The target, an antibiotic biosynthesis monooxygenase from Novosphingobium (the sequence below may be only one domain of it), presents a surface of two characters. Its helices offer a tryptophan with leucine and alanine nearby, ringed by arginines and a few acids. Its strands offer a greasy strip whose backbone can also form hydrogen bonds. A binder must bury oily side chains here while answering a crowd of charges, mostly positive, close by. The starting binder is a nanobody. Every effect on binding described here comes from a structure prediction model, as do the structures themselves; nothing was measured in a laboratory.

Target sequence: MLLVIGHLRFPAGARAGVLAALAEITRETRAEPGCLFYDFAEDVLEPDCFRVSEGWRDAEALRGHWASAHMDRFRAAREALGMSERVVTLYETAGPTEI

Starting nanobody, numbered sequentially along the chain: QVQLQESGGGLVQAGGSLRLSCAASEHTDSILFMGWFRQAPGKEREFVAAIGWKKDKTYYADSVKGRFTISRDNAKRTQYLQMSSLKPEDTAVYYCAALAKGESGSGYDITDYWGQGTQVTVSS

Here is the predicted structure of the unmutated complex.
């Protein structure tokens, strides 16, 4: 199981366009067979910071996402919206453990 | 930071063959997978082929299966796209791409890297 966790930053004036783009990539990505979860949320203290959490079954699932048409459209949308920062980290895990 | 350099593009007649190369910088141990995308005039960029870093598992878009072969030479930090039975519809700018660990505060951040592109033109 792979986790991808991080954040994106955009200019304040782009917020409405950012929310639309994030909703679109979220909808399309959650439909991928190897996507375990894919979530964006606004940071409660930092305007223009959008946190992302992704779960992927394996490296093949992550590569399928990387190669997808919807991800490539999202790359173009991020650039057009003026994304100023993207920091995401990949974690290899054994999967969830109930506690 | 990974830097990608494509070569091997050009003009070829329909039914011909062409081999593209993409050399990666000396930080290849950070690469998760490499591949190719292409963009024809007036069209969206589309996935062509990919190869995994730890295994030679390969993936192809349906439009190129059976005609294109992706391979890798780890010693040269280079991937290759052998294109055969080329069609006018294969005319595009071909971009080498990689998903790799980037340089950041954590040291494990992942990001996309893109080459500059190489033109492939298939004449009828």
């Amino acid at each position: 199981m792979l986790l991808v966790i991080g954040h994106l930053r955009f200019p304040a004036g782009a917020r409405a366009g950012v929310l639309a783009a994030l909703a679109e990539i979220t909808r399309e990505t959650r439909a991928e067979p190897g996507c375990l979860f894919y979530d964006f949320a606004e940071d409660v203290l930092e305007p223009d910071c959008f946190r992302v959490s992704e779960g992927w079954r394996d490296a093949e699932a992550l590569r399928g996402h990387w190669a997808s048409a919807h991800m490539d459209r999202f790359r173009a949308a991020r650039e057009a919206l003026g994304m100023s920062e993207r920091v995401v980290t990949l974690y290899e895990t054994a999967g969830p453990t109930e506690i | 930071q990974v830097q990608l350099q494509e070569s091997g593009g050009g003009l070829v007649q329909a039914g011909g063959s062409l081999r593209l190369s993409c050399a990666a910088s000396e930080h290849t141990d950070s690469i998760l997978f490499m591949g190719w995308f292409r963009q024809a005039p007036g069209k969206e960029r589309e996935f062509v082929a990919a190869i995994g870093w730890k295994k030679d598992k390969t993936y192809y878009a349906d439009s190129v299966k059976g005609r294109f072969t992706i391979s890798r030479d780890n010693a040269k930090r280079t991937q290759y796209l052998q294109m055969s039975s080329l069609k006018p519809e294969d005319t595009a700018v071909y971009y080498c791409a990689a998903l790799a660990k980037g340089e950041s505060g954590s040291g494990y951040d992942i990001t996309d890297y893109w080459g500059q592109g190489t033109q492939v033109t298939v004449s009828s």

In the starting model, the binder's F33, A97 and L99 gathered around the target's W66, with F33 also on R63 and L99 also on L62. I110 lay against V4 and L90, and its backbone bonded to R86 and V88. Y59 lay over E60 and R63, and K57 paired with E60. The framework contributed F37, E44, R45, F47 and W114, with E44 pairing with R73 and R45 with D72.

The first round combined G107S and D112E, both in CDR3. G107 had no steady contact with the target, while D112 made a hydrogen bond to W66 and a salt bridge with R75. What the pair produced, where the target is concerned, was predicted tighter binding, and both substitutions were carried forward. E112 now paired with both R75 and R78, although the bond to W66 and the K57 salt bridge with E60 were gone. The longer acid probably helped by reaching a second arginine; S107 still touched nothing steadily.

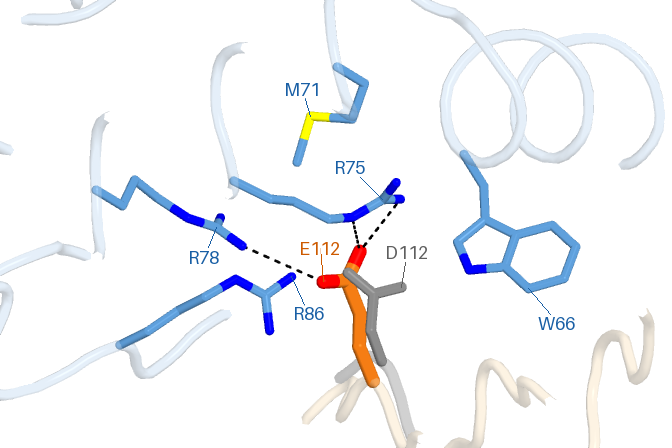
D112E near the target's W66, M71, R75, R78 and R86, with the old side chain in gray, the new one in orange and the target's residues in blue. Only one of the repeated predictions is pictured each time, with dashes for its possible hydrogen bonds; some don't hold up in repeat predictions, and the text doesn't count them.

Next came L32S, L99G and E112K. L32, in CDR1, only grazed the target's L90; L99 lay against L62 and W66; E112 held R75 and R78. With all three installed, the binder was predicted to prove a far inferior one, and the best design so far was kept. The model settled on no reliable placement, so no new contacts can be read. One likely contributor is K112, which would bring a positive charge towards two arginines.

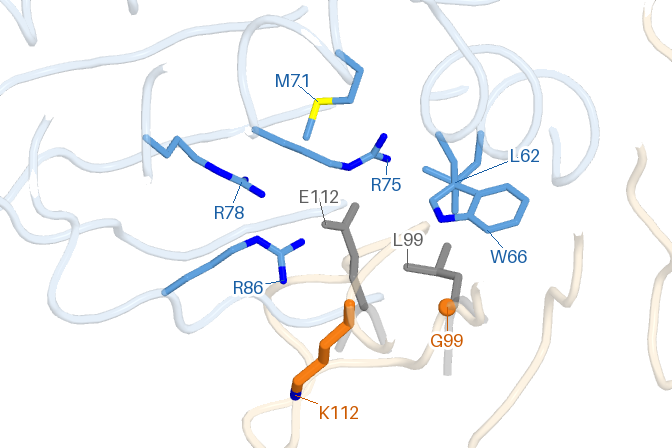
E112K and L99G, with the variant laid onto the earlier design's pose, near the target's L62, W66, M71, R75, R78 and R86.

The following round joined L99P, D109G and E112D. L99 and E112 had the contacts just described, and D109 made a hydrogen bond to T89. Introduced into the binder, the trio gave a computed affinity that was compromised, and it was set aside. P99 kept W66 but not L62, G109 lost the bond to T89, and D112 regained W66 but paired only with R75. New contacts from L32 to L90 and from Y108 to R86 and V87 did not make up the difference. The shorter acid's loss of R78 may be part of the reason, though the three changes cannot be separated.

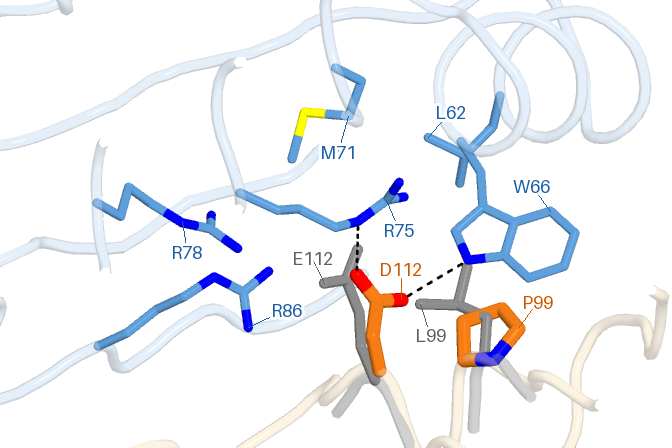
E112D and L99P near the target's L62, W66, M71, R75, R78 and R86.

F33S and I110V were then tried together on the best design so far. F33 lay against A59, R63 and W66; I110 touched V4 and L90, with its backbone bonded to R86 and V88. What this pair produced, where the target is concerned, was much weaker predicted binding, and neither substitution was kept. No dependable placement emerged. Serine is small and polar, so it probably could not replace the aromatic ring beside W66; how much the shorter V110 mattered is unknown.

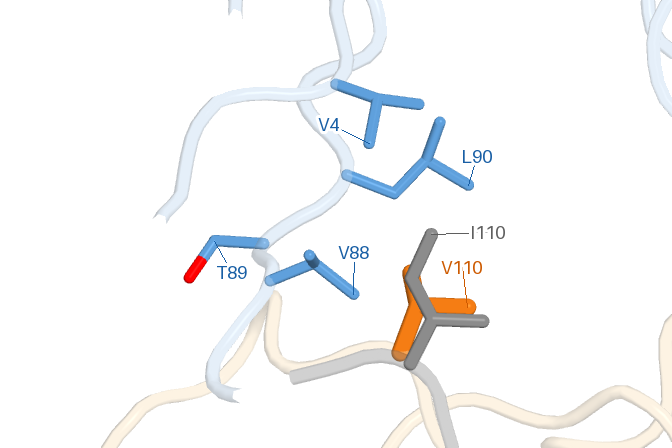
I110V near the target's V4, V88, T89 and L90.

Another round brought L32F, Y59V and A97I. L32 grazed L90, Y59 covered E60 and R63, and A97 sat against W66. With these installed, the binder was predicted to prove a far inferior one, and the best design so far stood. Again the model gave no trustworthy pose. Valine is smaller than tyrosine and would probably cover less of E60 and R63, but the bulkier side chains at 32 and 97 may have contributed too.

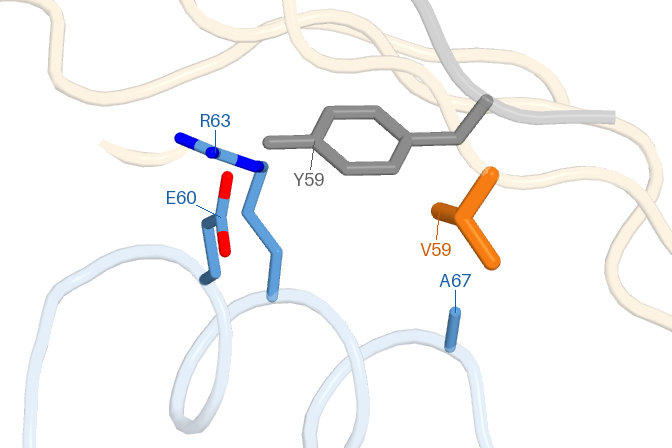
Y59V near the target's E60, R63 and A67.

G52K and I110L followed. G52, in CDR2, had no steady contact, while I110 held V4 and L90 and made its backbone bonds to R86 and V88. Introduced into the binder, the two gave a predicted affinity that was improved, and both were carried forward. K52 formed a salt bridge with E60. L110 kept every contact of its predecessor and added L62, while E112 no longer lay against R75 but still paired with it. The likeliest reason is a new opposite-charge pair together with a better-filled oily patch, though the round does not say which counted more.

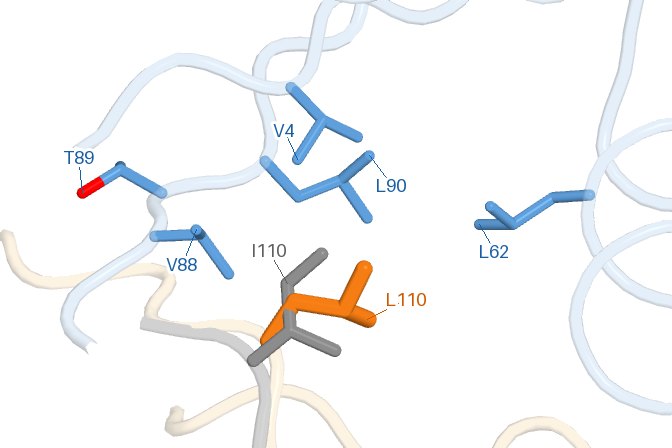
I110L near the target's V4, L62, V88, T89 and L90.

The next combination was Y59I, K101Y and Y108A. Y59 now made a hydrogen bond to E60 as well as covering E60 and R63. K101 lay against L90 and paired with E92, and Y108 met L90 through a backbone-to-backbone bond. What the three produced, where the target is concerned, was weaker predicted binding, and they were dropped. I59 touched only R63, Y101 kept L90 but not E92, and A108 kept its backbone bond. K52 also lost E60, and L110 lost L62. Isoleucine has no polar group to offer E60, which may explain part of the decline.

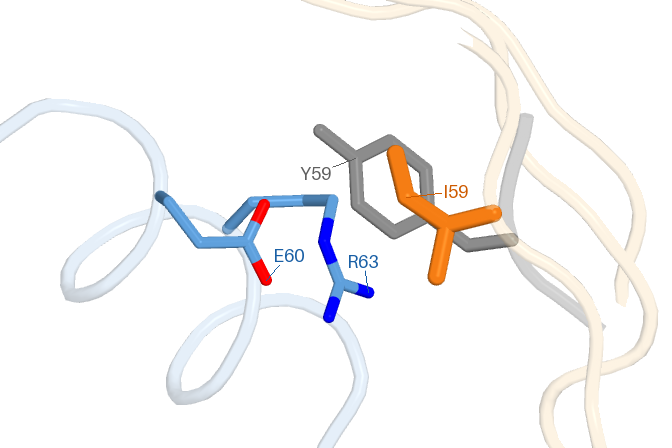
Y59I near the target's E60 and R63.

L32A, Y59F and E112T were tested next. L32 grazed L90, Y59 bonded to E60 and covered R63, and E112 lay against W66 while pairing with R75 and R78. With the three in place, the binder was predicted to prove a far inferior one, and the best design so far was retained. The model found no reliable pose. Threonine carries no charge and could not pair with the two arginines, a plausible cause that this grouping cannot isolate.

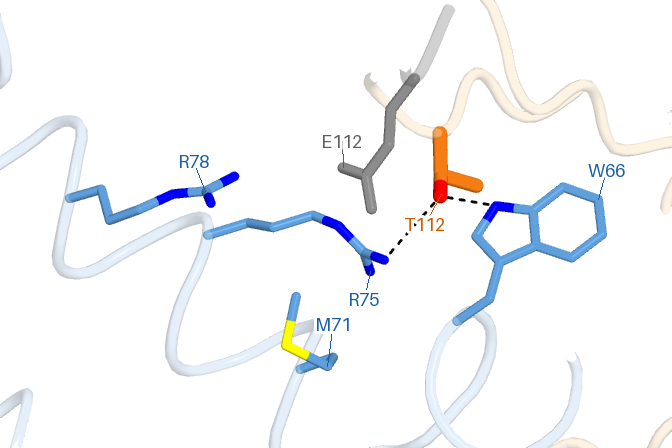
E112T near the target's W66, M71, R75 and R78.

Then came L32Y with Y108S. L32 had only a marginal contact with L90, and Y108 contributed its backbone bond to the same residue. Introduced into the binder, the pair gave a computed affinity that was compromised, so neither was carried forward. Yet Y32 lay against L90 and made a hydrogen bond to E92, and S108 kept its backbone bond. The contacts do not explain the decline.

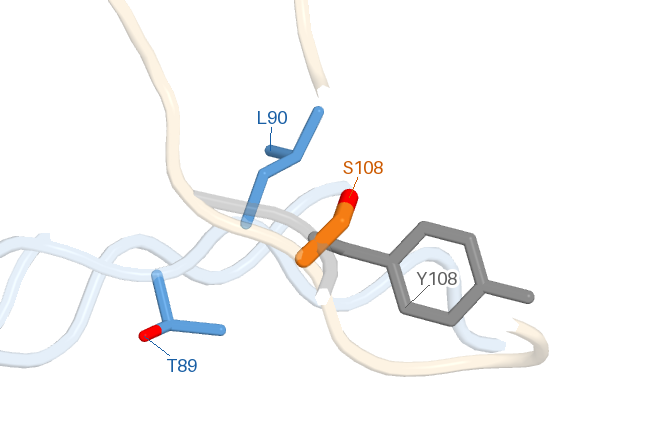
Y108S near the target's T89 and L90.

F33Y, Y59D and E112L made up the following round. F33 lay against A59, R63 and W66; Y59 covered E60 and R63 and bonded to E60; E112 touched W66 and paired with R75 and R78. What this set produced, where the target is concerned, was much weaker predicted binding, and it was discarded. No dependable pose was available to compare. D59 would place a negative charge near E60, a likely source of repulsion, but the other two substitutions may also have done harm.

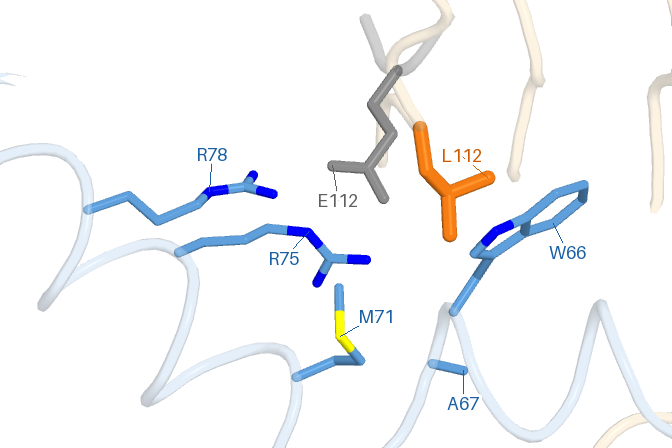
E112L near the target's W66, A67, M71, R75 and R78.

The next round paired D109S with L110I, returning position 110 to its starting residue. D109 grazed V88 and T89, while L110 lay against V4, L62 and L90 and made its backbone bonds to R86 and V88. With both installed, the binder was predicted to prove an inferior one, and the best design so far stayed. S109 touched the same neighbors as before. I110 kept its backbone bonds and L90 but lost V4 and L62, and K101 moved off L90. The smaller oily contact at 110 is the likeliest reason.

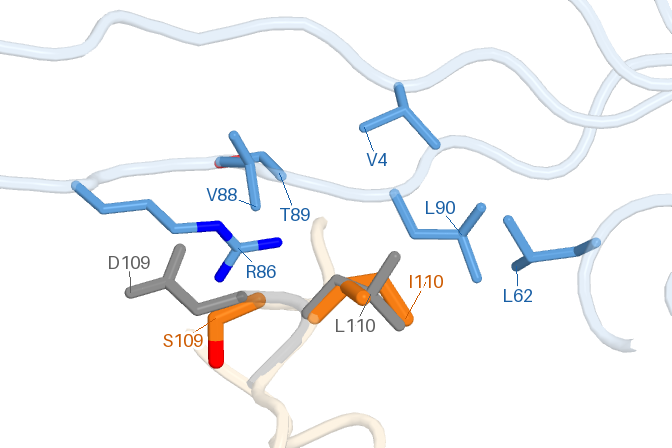
L110I and D109S near the target's V4, L62, R86, V88, T89 and L90.

F33A and K57Y were next. F33 covered A59, R63 and W66, and K57 made slight contact with E60. Introduced into the binder, the two gave a predicted affinity that was severely compromised, and both were rejected. The model could not place the binder reliably. Alanine is probably too small to replace the phenylalanine against W66, though K57Y also removed a positive charge near E60.

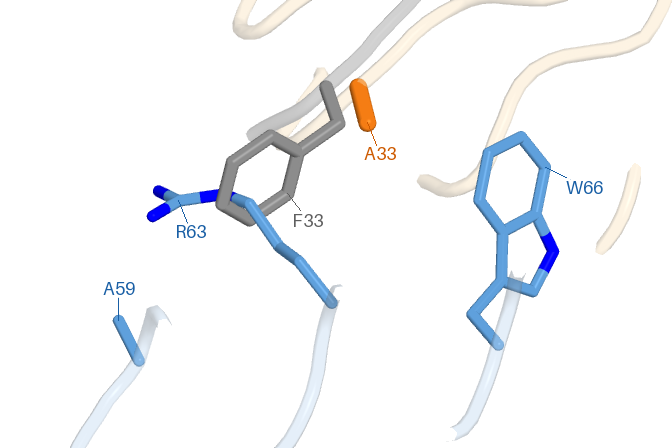
F33A near the target's A59, R63 and W66.

Another round brought Y59R, L99Y and Y108L. Y59 bonded to E60 and covered R63, L99 lay against L62 and W66, and Y108 made its backbone bond to L90. What the trio produced, where the target is concerned, was weaker predicted binding, and it was not kept. R59 paired with E60 but sat close to R63, another positive charge. Y99 kept its neighbors and added a hydrogen bond to R86, whereas L108 exchanged its backbone bond for contact with T89. The salt bridges from K52 to E60 and K101 to E92 were also lost. Crowding of like charges around R63 may have been costly.

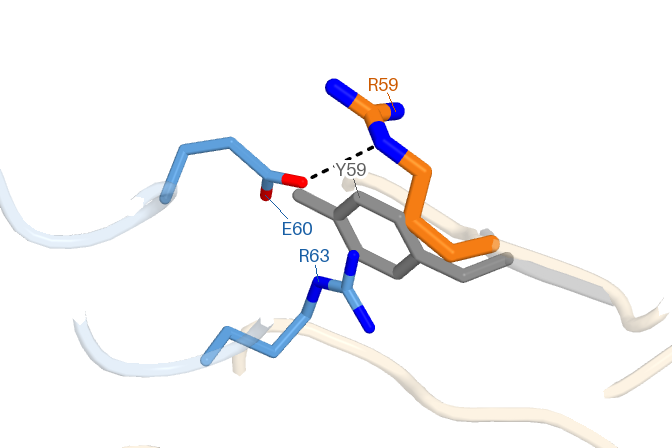
Y59R near the target's E60 and R63.

K101L, Y108S and T111N followed. K101 lay against L90 and paired with E92, Y108 bonded to L90 through its backbone, and T111 made only slight contact with R86. With these installed, the binder was predicted to prove a superior one, and all three were carried forward. L101 kept L90 but gave up E92; S108 kept its backbone bond, and N111 was still only near R86. F33 no longer touched A59. An oily side chain may simply suit L90, but the contacts hardly account for the gain, and its source among the three is unresolved.

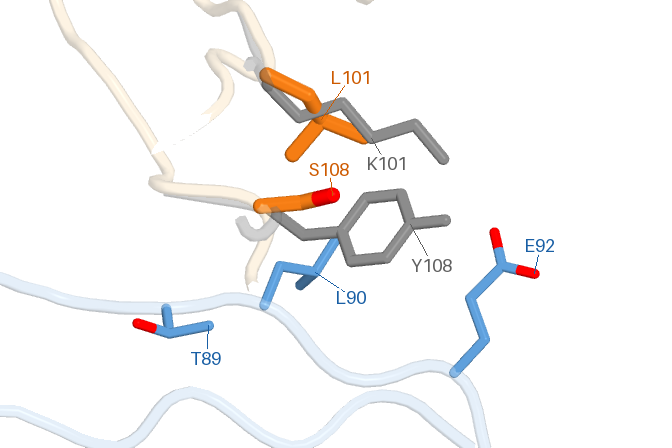
Y108S and K101L near the target's T89, L90 and E92.

L32Y then returned, this time with S107G. In the best design so far, L32 had no steady contact and S107 only brushed T89. Introduced into the binder, the pair gave a computed affinity that was conserved, so the design was left as it was. Y32 lay against A59, F33 regained A59, and the binder's S106 bonded to Y91. G107 sat near T89, L90 and Y91, while K52 lost its salt bridge with E60. The gains and the loss may have offset each other.

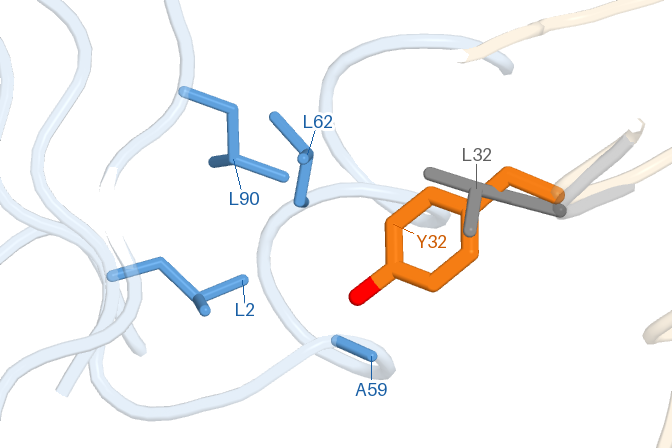
L32Y near the target's L2, A59, L62 and L90.

S107G was next combined with D109L. S107 brushed T89, and D109 made a hydrogen bond to that residue. What the two produced, where the target is concerned, was essentially unaltered predicted binding, and neither was adopted. L109 lost the hydrogen bond and only skimmed V87, V88 and T89. Meanwhile S106 bonded to Y91, and the binder's A50 came against W66. Those new contacts may have compensated for the lost polar one.

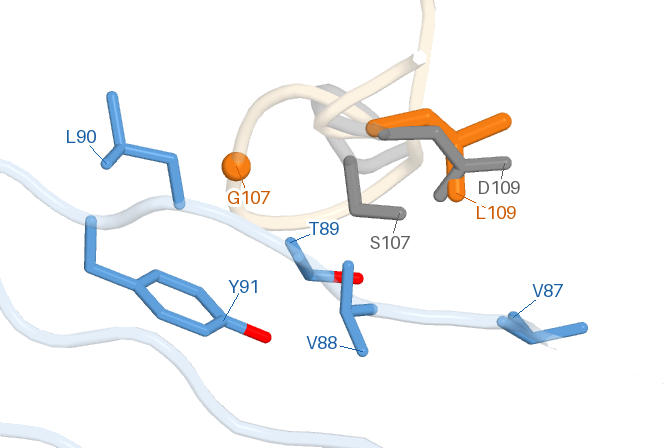
D109L and S107G near the target's V87, V88, T89, L90 and Y91.

A further round paired F33E with S107N. F33 lay against R63 and W66, and S107 brushed T89. With both in place, the binder was predicted to prove a far inferior one, and the best design so far was unchanged. E33 did form a salt bridge with R63, but it no longer covered W66. N107 merely approached V87, F47 gained R63, and R45 lost its contact with D72. K52 and K57 both lost their pairing with E60. The new charge pair probably could not repay the loss of aromatic contact with W66.

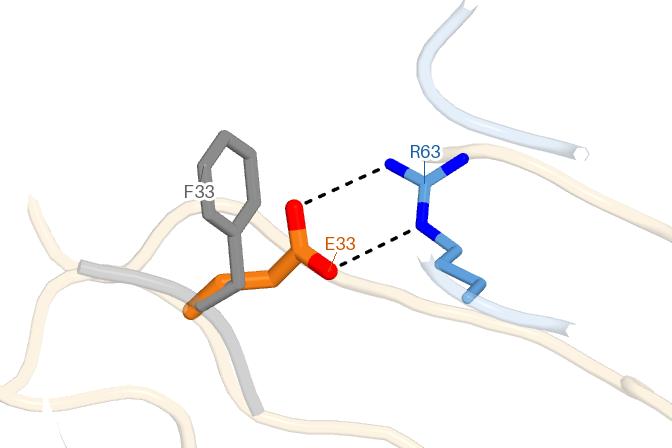
F33E near the target's R63, with the old binder laid onto the new pose.

The overall best was therefore the design that emerged from the round with K101L, Y108S and T111N, which also carries G52K, G107S, I110L and D112E. It was predicted to bind far better than the start, with a confidently modeled interface.

Final nanobody: QVQLQESGGGLVQAGGSLRLSCAASEHTDSILFMGWFRQAPGKEREFVAAIKWKKDKTYYADSVKGRFTISRDNAKRTQYLQMSSLKPEDTAVYYCAALALGESGSSSDLNEYWGQGTQVTVSS

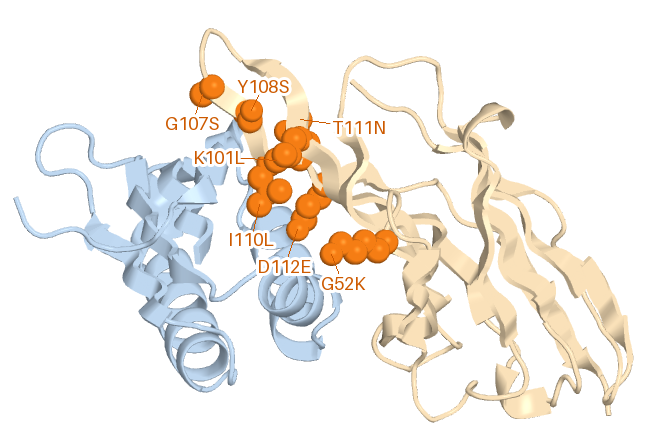
The whole final complex, with the target in pale blue, the binder in pale orange and the side chains that differ from the start as orange spheres.

What the predictions favor is a binder that treats this site as an oily core with a charged rim. At the core, position 33 wants phenylalanine against W66: serine, alanine, tyrosine and glutamate all came in rounds that fared far worse, though always with other changes. Position 99 favors leucine, which reaches both L62 and W66; glycine, proline and tyrosine each appeared in losing combinations. Position 110 favors leucine over isoleucine for its broader contact with V4 and L62, while its backbone bonds to R86 and V88.

At the rim, position 112 favors glutamate, long enough to pair with both R75 and R78. Lysine, threonine and leucine there came in rounds that fared far worse, and aspartate in one that fared worse. Near E60, lysines at 52 and 57 suit the charge, although the salt bridge from 52 was lost once without a predicted cost. Tyrosine at 59 outlasted every replacement tried in combination, including arginine, which paired with E60 but crowded R63.

Along the strands, leucine at 101 suits L90, and pairing with E92 appears dispensable. Position 108 contributes mainly through its backbone; serine there fared differently in different company. Positions 32, 107 and 109 look more tolerant, but not freely so. The main things to avoid are small or charged residues in place of the aromatic ring at 33, positive or uncharged side chains facing R75 and R78, and extra positive charge beside R63.